Student: An arginine stands just past a proline, beside a hydrophobic patch on our target, a DUF2505 domain-containing protein from Myxococcia.

The target is: MPKQLVIRQLLDCSEEEFWARIFASEEFNLYLYEGLGFEYELQEWNPETGYRRAKVSPTHPVPRAVARVFGDRLSYVEEGSFDPILRRYEFRVIPSAFPDRIRARGAVEVQPVSDRQCERLVTLEIGAEVMGLGRLIEAHFIATTREQYAKNAALVNEYLAGFRQ

The starting minibinder is: MSEELKIKLMMFEIVAGYLGQKVKEKGADEKKFERLKSKFIRKADEIKKKYPDDDDKIFQEINNAAVEFADEVKEEIRKN

The two are predicted to dock like this:
């Protein structure tokens, strides 16, 4: 059975501001991923269909022991589509290591709280069928993702604070 | 030891598991692999005790031990 993670976070922006200034912003995504220790490369963005594909790569070399098994840079591609009627972004994560054996997908929704705040709901699923390592890979993914989304929310609110000066 | 370090160290468990599967897949000496893995685990435990309040040092030293372990396993596969 795939593992699931649900994350709810309060952001210091309206729902409309989230989609327009955070989600859709290449500038914000560069700011975010640099803050998380990654390089962000927007590969495709179609605003008419809502389709987006981006490559995310670590900015520091992976540990040498890891590199001998999984390559020098453990990158991934995030590929998703925004549905403007449902106000929902659905995506999948395609890692550079074991891309056919790791199924990672998620969705982002936002609920308005006020003109100045919204609540972001992130749902994620991961299933890994890699040589009996699936449970360990899934656990590592869940733990890493939880930590990264905590940092993500802080970076969103920091970015918004700087923008409003 | 912080939760952030624990998450980072899981990467080396994944590496060890993958190397074990490669040993089996290539028909190499699985008993030797288990001895090399045990050596690595003991070394990692010693490192954690030696630097109990220095997560960066723990990570660096365990990574060095993991490289040595990986190289030893690669040699066992090559000999086969």
């Amino acid at each position: 059975m795939p593992k699931q993670l649900v994350i709810r976070q309060l952001l210091d922006c309206s729902e409309e501001e989230f989609w327009a200034r955070i989600f859709a912003s290449e500038e914000f995504n560069l700011y975010l991923y640099e803050g998380l220790g990654f390089e962000y490369e927007l590969q495709e963005w179609n605003p008419e269909t809502g389709y987006r594909r981006a490559k995310v790569s670590p900015t520091h070399p992976v540990p040498r022991a890891v590199a001998r098994v999984f390559g020098d840079r453990l990158s991934y591609v995030e590929e998703g589509s925004f549905d403007p009627i449902l106000r929902r972004y659905e995506f999948r994560v395609i890692p550079s290591a074991f891309p056919d054996r790791i199924r990672a997908r998620g969705a982002v929704e936002v609920q308005p709280v006020s003109d100045r705040q919204c609540e972001r709901l992130v749902t994620l699923e991961i299933g890994a069928e890699v040589m009996g390592l699936g449970r360990l890979i899934e656990a590592h993914f869940i733990a890493t993702t939880r930590e990264q989304y905590a940092k993500n929310a802080a970076l969103v609110n920091e970015y918004l604070a700087g923008f409003r000066q | 030891m912080s939760e952030e370090l624990k998450i980072k160290l899981m990467m080396f468990e994944i590496v060890a598991g993958y190397l074990g599967q490669k040993v089996k897949e290539k028909g190499a000496d699985e008993k030797k692999f288990e001895r090399l893995k045990s050596k690595f685990i003991r070394k990692a435990d010693e490192i954690k005790k030696k630097y109990p309040d220095d997560d960066d040092k723990i990570f660096q030293e365990i990574n060095n031990a993991a490289v040595e372990f990986a190289d030893e396993v690669k040699e066992e596969i090559r000999k086969n």

Tutor: The binder meets that site with its first and third helices. Every structure and outcome here is computed, not measured.

Student: The first trial makes the binder replacements Leu19Ile and Gln21Arg. In helix 1, leucine touches the target's Val69, and glutamine hydrogen-bonds to its Met131 backbone. True or false: predicted binding weakens.

Tutor: True, greatly, so the starting design remains the current lead. No reliable pose emerges, leaving no contacts to explain why.

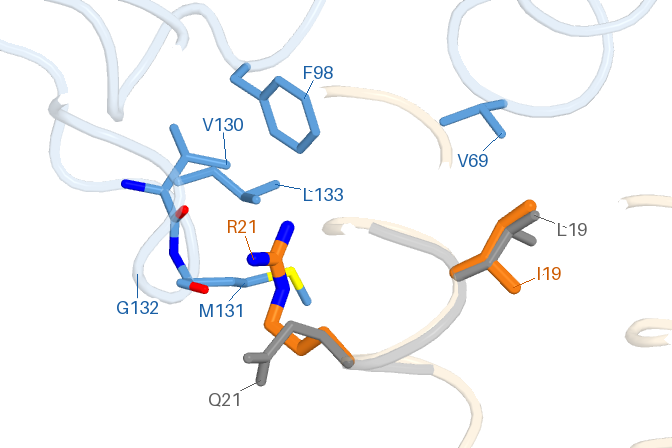
Leu19Ile and Gln21Arg overlaid on the earlier pose near target Val69 and Met131, with old side chains gray, new ones orange and target residues blue. The close-ups each come from a single predicted structure, whose polar contacts are dashed; only those that persist from model to model count as bonds in the text.

Student: What is the expected effect of Ile14Lys with Phe59Leu? Isoleucine nestles among target Phe70, Leu136, Ile137 and His140; phenylalanine, in helix 3, meets target Pro63.

Tutor: Much weaker predicted binding, with no dependable pose. Burying a charge among those largely hydrophobic residues is probably costly.

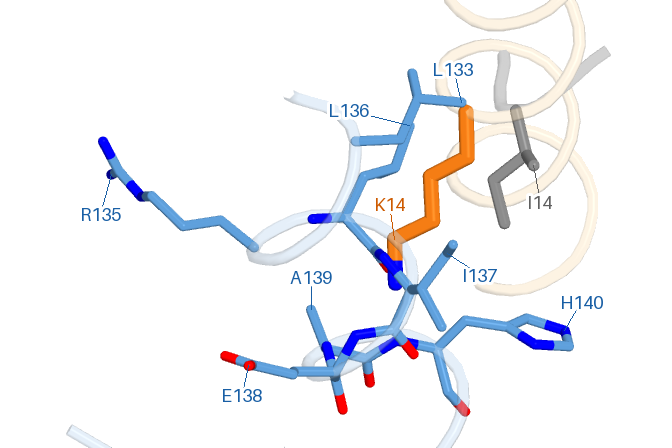
Ile14Lys overlaid on the earlier pose near target Leu136, Ile137 and His140.

Student: Tell me whether Asn63Asp with Asn64Asp affects binding. In helix 3, the first asparagine touches target Pro63, and the second grazes target Arg64.

Tutor: It seems to: predicted binding improves, making this the current lead. Binder Asp63 hydrogen-bonds to the backbone of target Arg64 and Ala65, while binder Asp64 forms a salt bridge with that arginine. Negative charge probably suits both the arginine and the exposed amides at a helix's start.

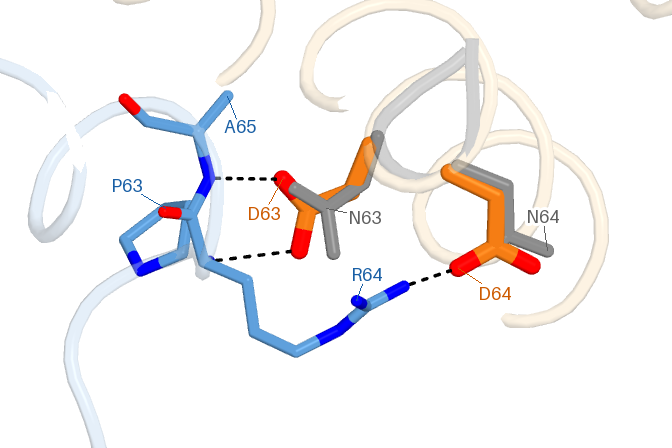
Asn63Asp and Asn64Asp beside target Pro63, Arg64 and Ala65.

Student: Is Ile14Lys with Asp63Met bad news? That isoleucine sits in the hydrophobic patch, and the aspartate makes those backbone bonds.

Tutor: Yes, very bad news in the prediction. No trustworthy pose appears; burying lysine and losing the hydrogen bonds could both contribute.

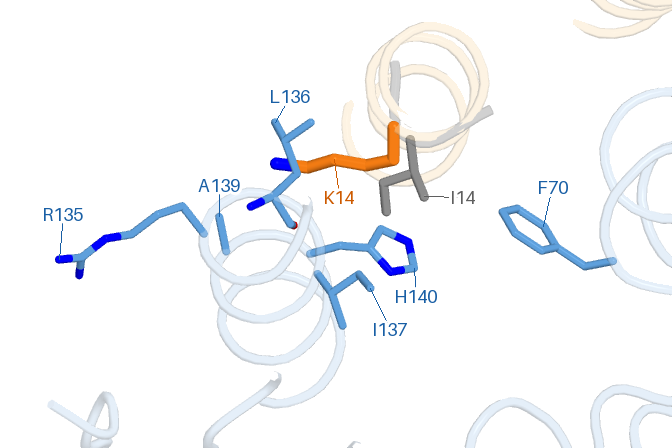
Ile14Lys overlaid on the earlier pose near target Phe70, Leu136 and Ile137.

Student: With Lys22Ile and Ala66Phe, does the binder hold on as well? Lysine has no lasting contact, and alanine brushes target Ala65.

Tutor: No, it is predicted to hold far less well. Phenylalanine presses against target Ala65, while binder Met11 loses target Pro63, suggesting that the bulk shifts the fit.

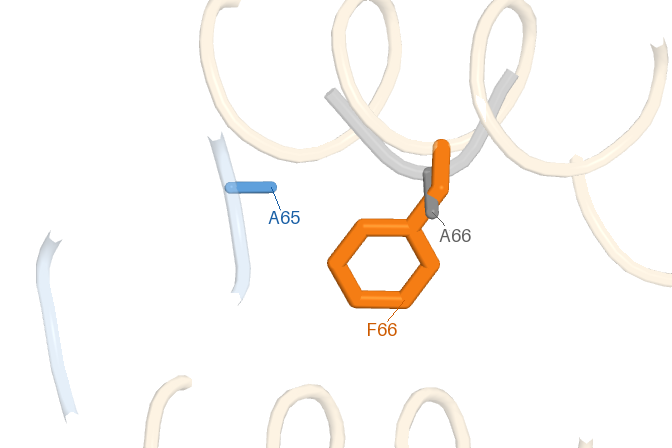
Ala66Phe beside target Ala65.

Student: Rate Glu25Asn with Asp71Glu: helps, hurts or neutral? Glutamate skims target Met131, and aspartate pairs with target Arg68.

Tutor: Neutral, as modelled, so neither is kept. Binder Asn25 makes no lasting contact, and Glu71 preserves the salt bridge, so either acid apparently serves.

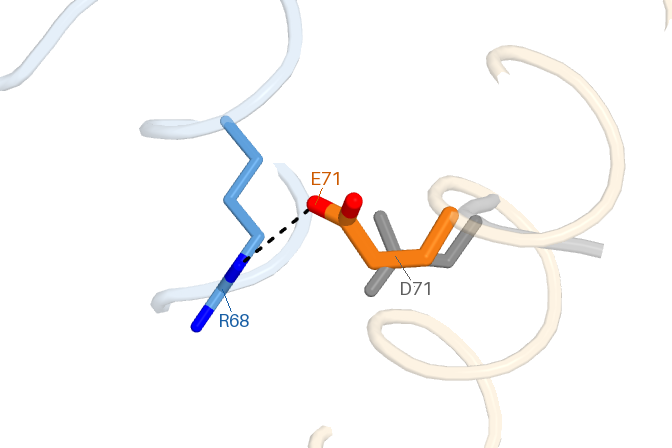
Asp71Glu beside target Arg68.

Student: In Gly17Ala with Lys22Val, glycine grazes target Leu133 and lysine has no stable partner. True or false: this variant binds less tightly.

Tutor: False; it is predicted to bind more tightly and becomes the current lead. Alanine brushes target Leu133 and Leu136, valine finds no partner, and binder Asp63 gains a salt bridge to target Arg64. Alanine may steady the helix, though either replacement could be responsible.

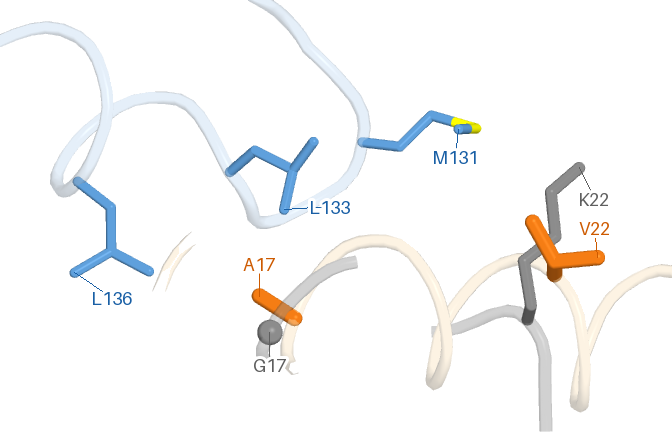
Gly17Ala and Lys22Val with target Met131, Leu133 and Leu136.

Student: What should we expect from Met11Leu with Asp63His? Methionine touches target Pro63, Val66 and His140; aspartate engages target Pro63, Arg64 and Ala65.

Tutor: Binding is expected to diminish sharply. Leucine misses target Pro63, histidine loses the bond to target Ala65, and the salt bridges to target Arg64 vanish. Lost reach and lost charge may both matter.

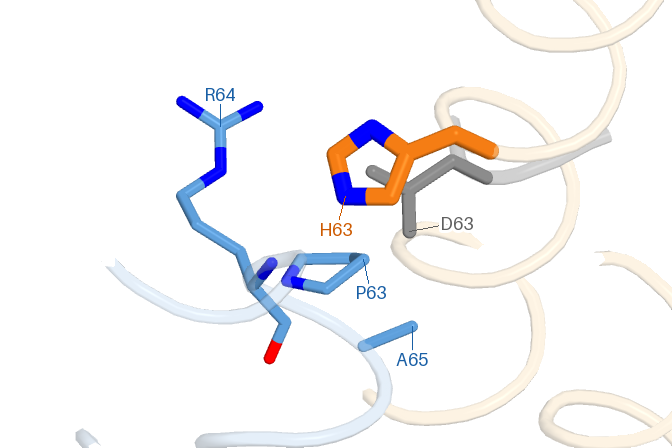
Asp63His beside target Pro63, Arg64 and Ala65.

Student: Does Ala17Leu with Val67Ile affect binding? Alanine skims target Leu133 and Leu136; valine rests against target Arg64 and Ala65.

Tutor: It seems to: modelled binding weakens. Leucine settles against target Leu133, and isoleucine keeps valine's partners, so the contacts don't explain the decline.

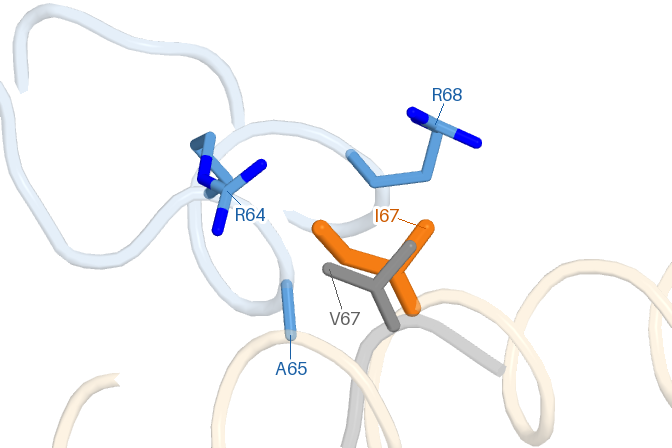
Val67Ile beside target Arg64, Ala65 and Arg68.

Student: Is Val67Tyr with Asp71Trp bad news? Valine meets target Arg64 and Ala65, and aspartate pairs with target Arg68.

Tutor: Yes, predicted binding falls. Tyrosine also reaches target Arg68, but tryptophan only grazes it, and binder Asp63 loses its salt bridge too. Poorer charge pairing is a plausible cause.

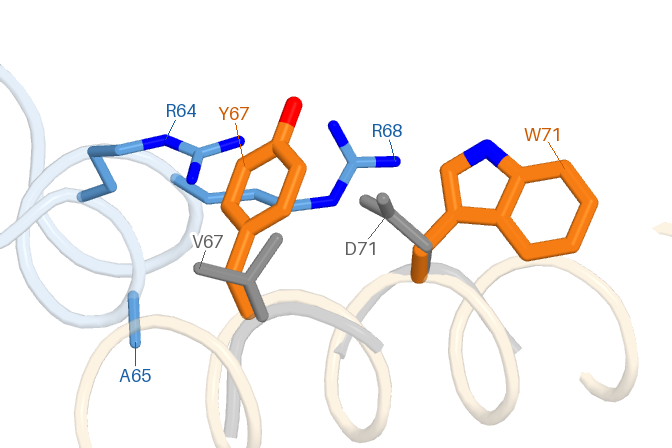
Val67Tyr and Asp71Trp beside target Arg64, Ala65 and Arg68.

Student: Does the binder hold as well with Asp63Glu and Ala70Val? Aspartate bonds to target Arg64 and Ala65; alanine hardly reaches target Val69.

Tutor: Yes, and better, by prediction; this becomes the current lead. Valine lies against target Arg68 and Val69, and binder Phe12 gains target Val66. Glutamate keeps the backbone bond to target Arg64, though not aspartate's other polar links. Added packing may outweigh that loss.

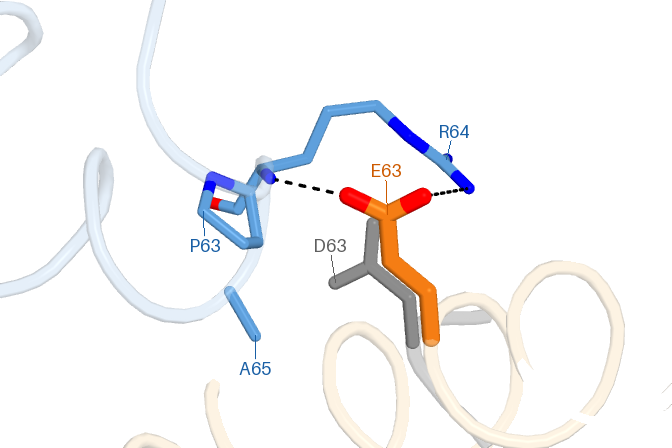
Asp63Glu beside target Pro63, Arg64 and Ala65.

Student: Rate Met10Tyr with Asp64Trp. Methionine lies against target Ala139 and His140, and aspartate pairs with target Arg64.

Tutor: It hurts predicted binding badly. Tyrosine loses target Ala139, and tryptophan touches the arginine without a salt bridge. The rings seem to be poor substitutes for flexibility and charge.

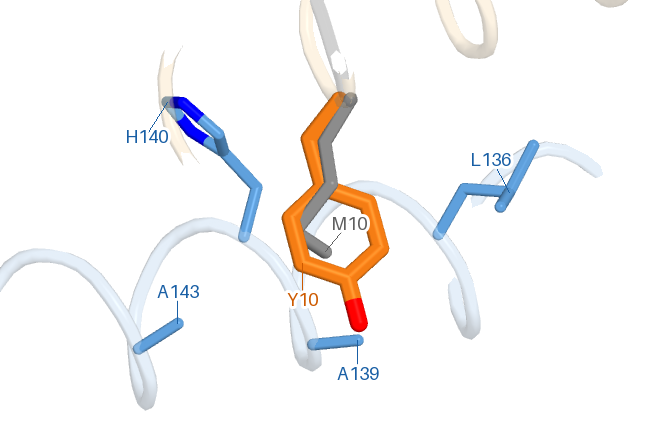
Met10Tyr beside target Ala139 and His140.

Student: In Glu13Val with Glu63Arg, the first glutamate brushes target Leu136 and the second engages target Pro63 and Arg64. True or false: binding weakens.

Tutor: True, by a large predicted margin. Valine sits against target Leu136, but the new arginine loses the backbone bond, and binder Phe59 leaves target Pro63. Repulsion from target Arg64 probably contributes.

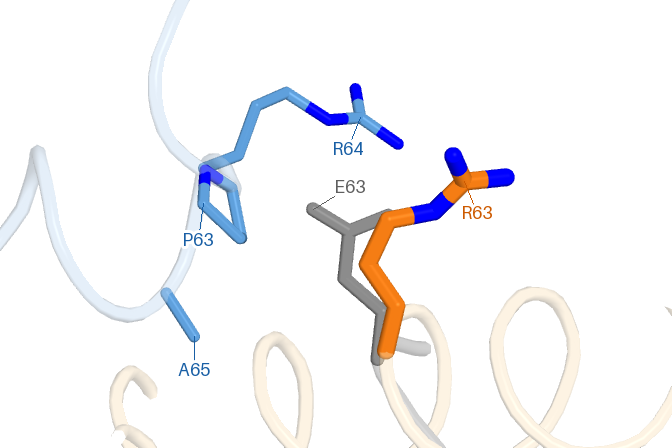
Glu63Arg beside target Pro63, Arg64 and Ala65.

Student: What is expected from Phe59Leu with Glu63Trp? Both old residues touch target Pro63, and glutamate bonds to the target's Arg64 backbone.

Tutor: Greatly diminished predicted binding. Leucine has no lasting contact, and tryptophan spreads over target Val62, Pro63 and Arg64 without the hydrogen bond. Its broad surface apparently cannot repay those losses.

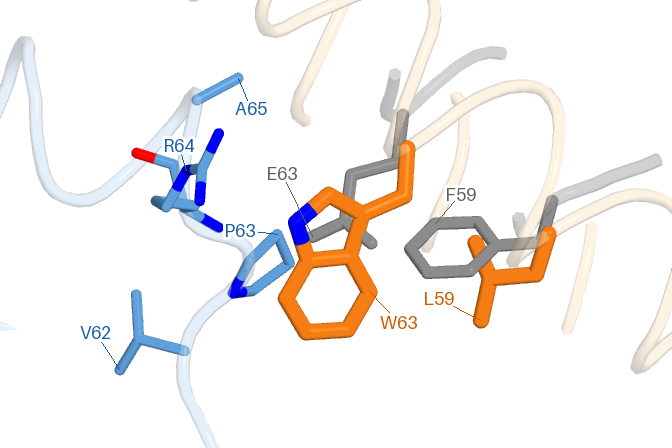
Phe59Leu and Glu63Trp with target Val62, Pro63 and Arg64.

Student: Tell me whether Leu19Phe with Ala66Leu matters. Leucine rests on target Val69, and alanine skims target Ala65.

Tutor: Apparently so: computed binding weakens. Phenylalanine only grazes target Val69. The new leucine meets target Ala65, which binder Phe12 loses, and binder Met11 trades target Pro63 for Phe70. Again, bulk may disturb the fit.

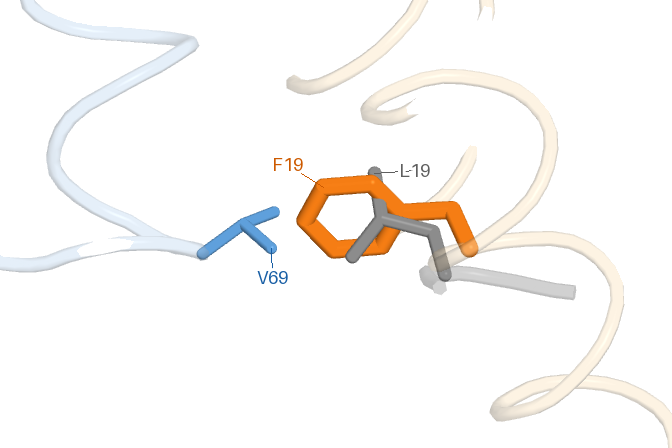
Leu19Phe beside target Val69.

Student: Is Glu3His with Ala17Val bad news? Glutamate brushes target Glu147, and alanine lightly touches target Gly132, Leu133 and Leu136.

Tutor: Yes, modelled binding drops. Histidine makes only glancing contacts, while valine presses on both target leucines and binder Ile14 loses target Ile137. Valine may crowd this spot or suit the helix less well.

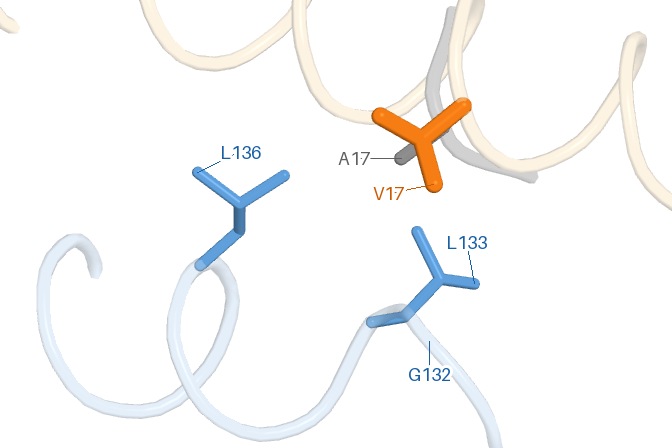
Ala17Val beside target Gly132, Leu133 and Leu136.

Student: Does the binder hold as well with Gln21Asn and Glu63Leu? Glutamine touches target Met131, and glutamate bonds to the target's Arg64 backbone.

Tutor: No, its predicted hold is far weaker. Asparagine bonds to the target's Met131 backbone, while leucine touches target Pro63 and Ala65. Its side chain cannot accept a hydrogen bond, which likely matters here.

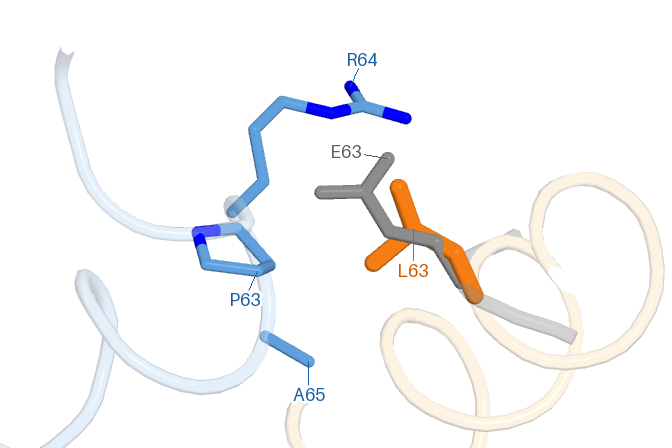
Glu63Leu beside target Pro63, Arg64 and Ala65.

Student: Does Ile7Tyr with Lys74Tyr help, hurt or neither? Isoleucine meets target Ala143 and Thr144; lysine bonds to the target's Arg68 backbone.

Tutor: It hurts greatly, as computed. Those contacts persist, with binder Tyr7 adding target Glu147 and binder Tyr74 adding target Val69, so they offer no clear explanation.

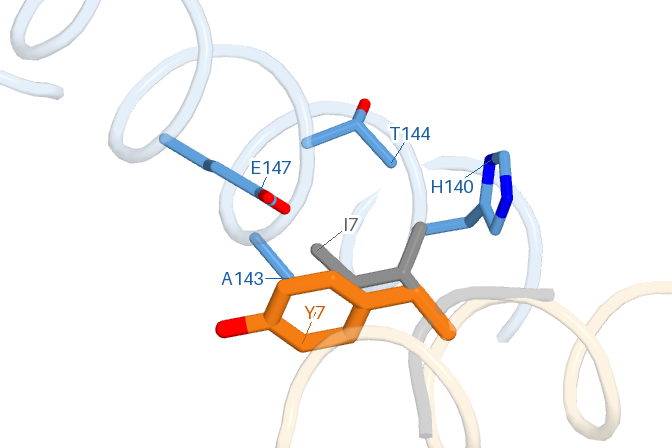
Ile7Tyr beside target Ala143, Thr144 and Glu147.

Student: Which design comes out best?

Tutor: The one carrying Gly17Ala, Lys22Val, Asn63Glu, Asn64Asp and Ala70Val. It is predicted to bind far better than the start, with a confidently modelled interface.

Its sequence is: MSEELKIKLMMFEIVAAYLGQVVKEKGADEKKFERLKSKFIRKADEIKKKYPDDDDKIFQEIEDAAVEFVDEVKEEIRKN

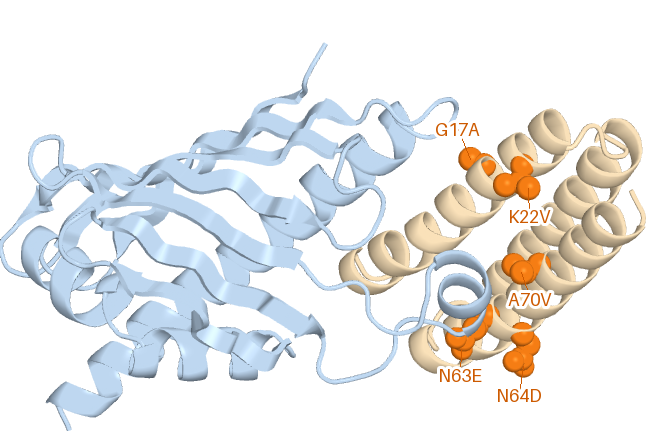
The final complex, with the target pale blue, the binder pale orange and side chains that differ from the start as orange spheres.

Student: What does this target want from a binder?

Tutor: Replacements come in pairs here, so individual preferences are inferred. On binder helix 1, the predictions favor a hydrophobic face of Ile7, Met10, Met11, Phe12, Ile14, Val15, Tyr18 and Leu19, with a small alanine at 17. On helix 3, they favor Phe59 against the target's proline, compact valines at 67 and 70, an acid at 63 to accept a backbone hydrogen bond, and acids at 64 and 71 to pair with target Arg64 and Arg68. They disfavor lysine at binder position 14, extra bulk at 17 or 66, and trading those acids for hydrophobic, aromatic or positive side chains.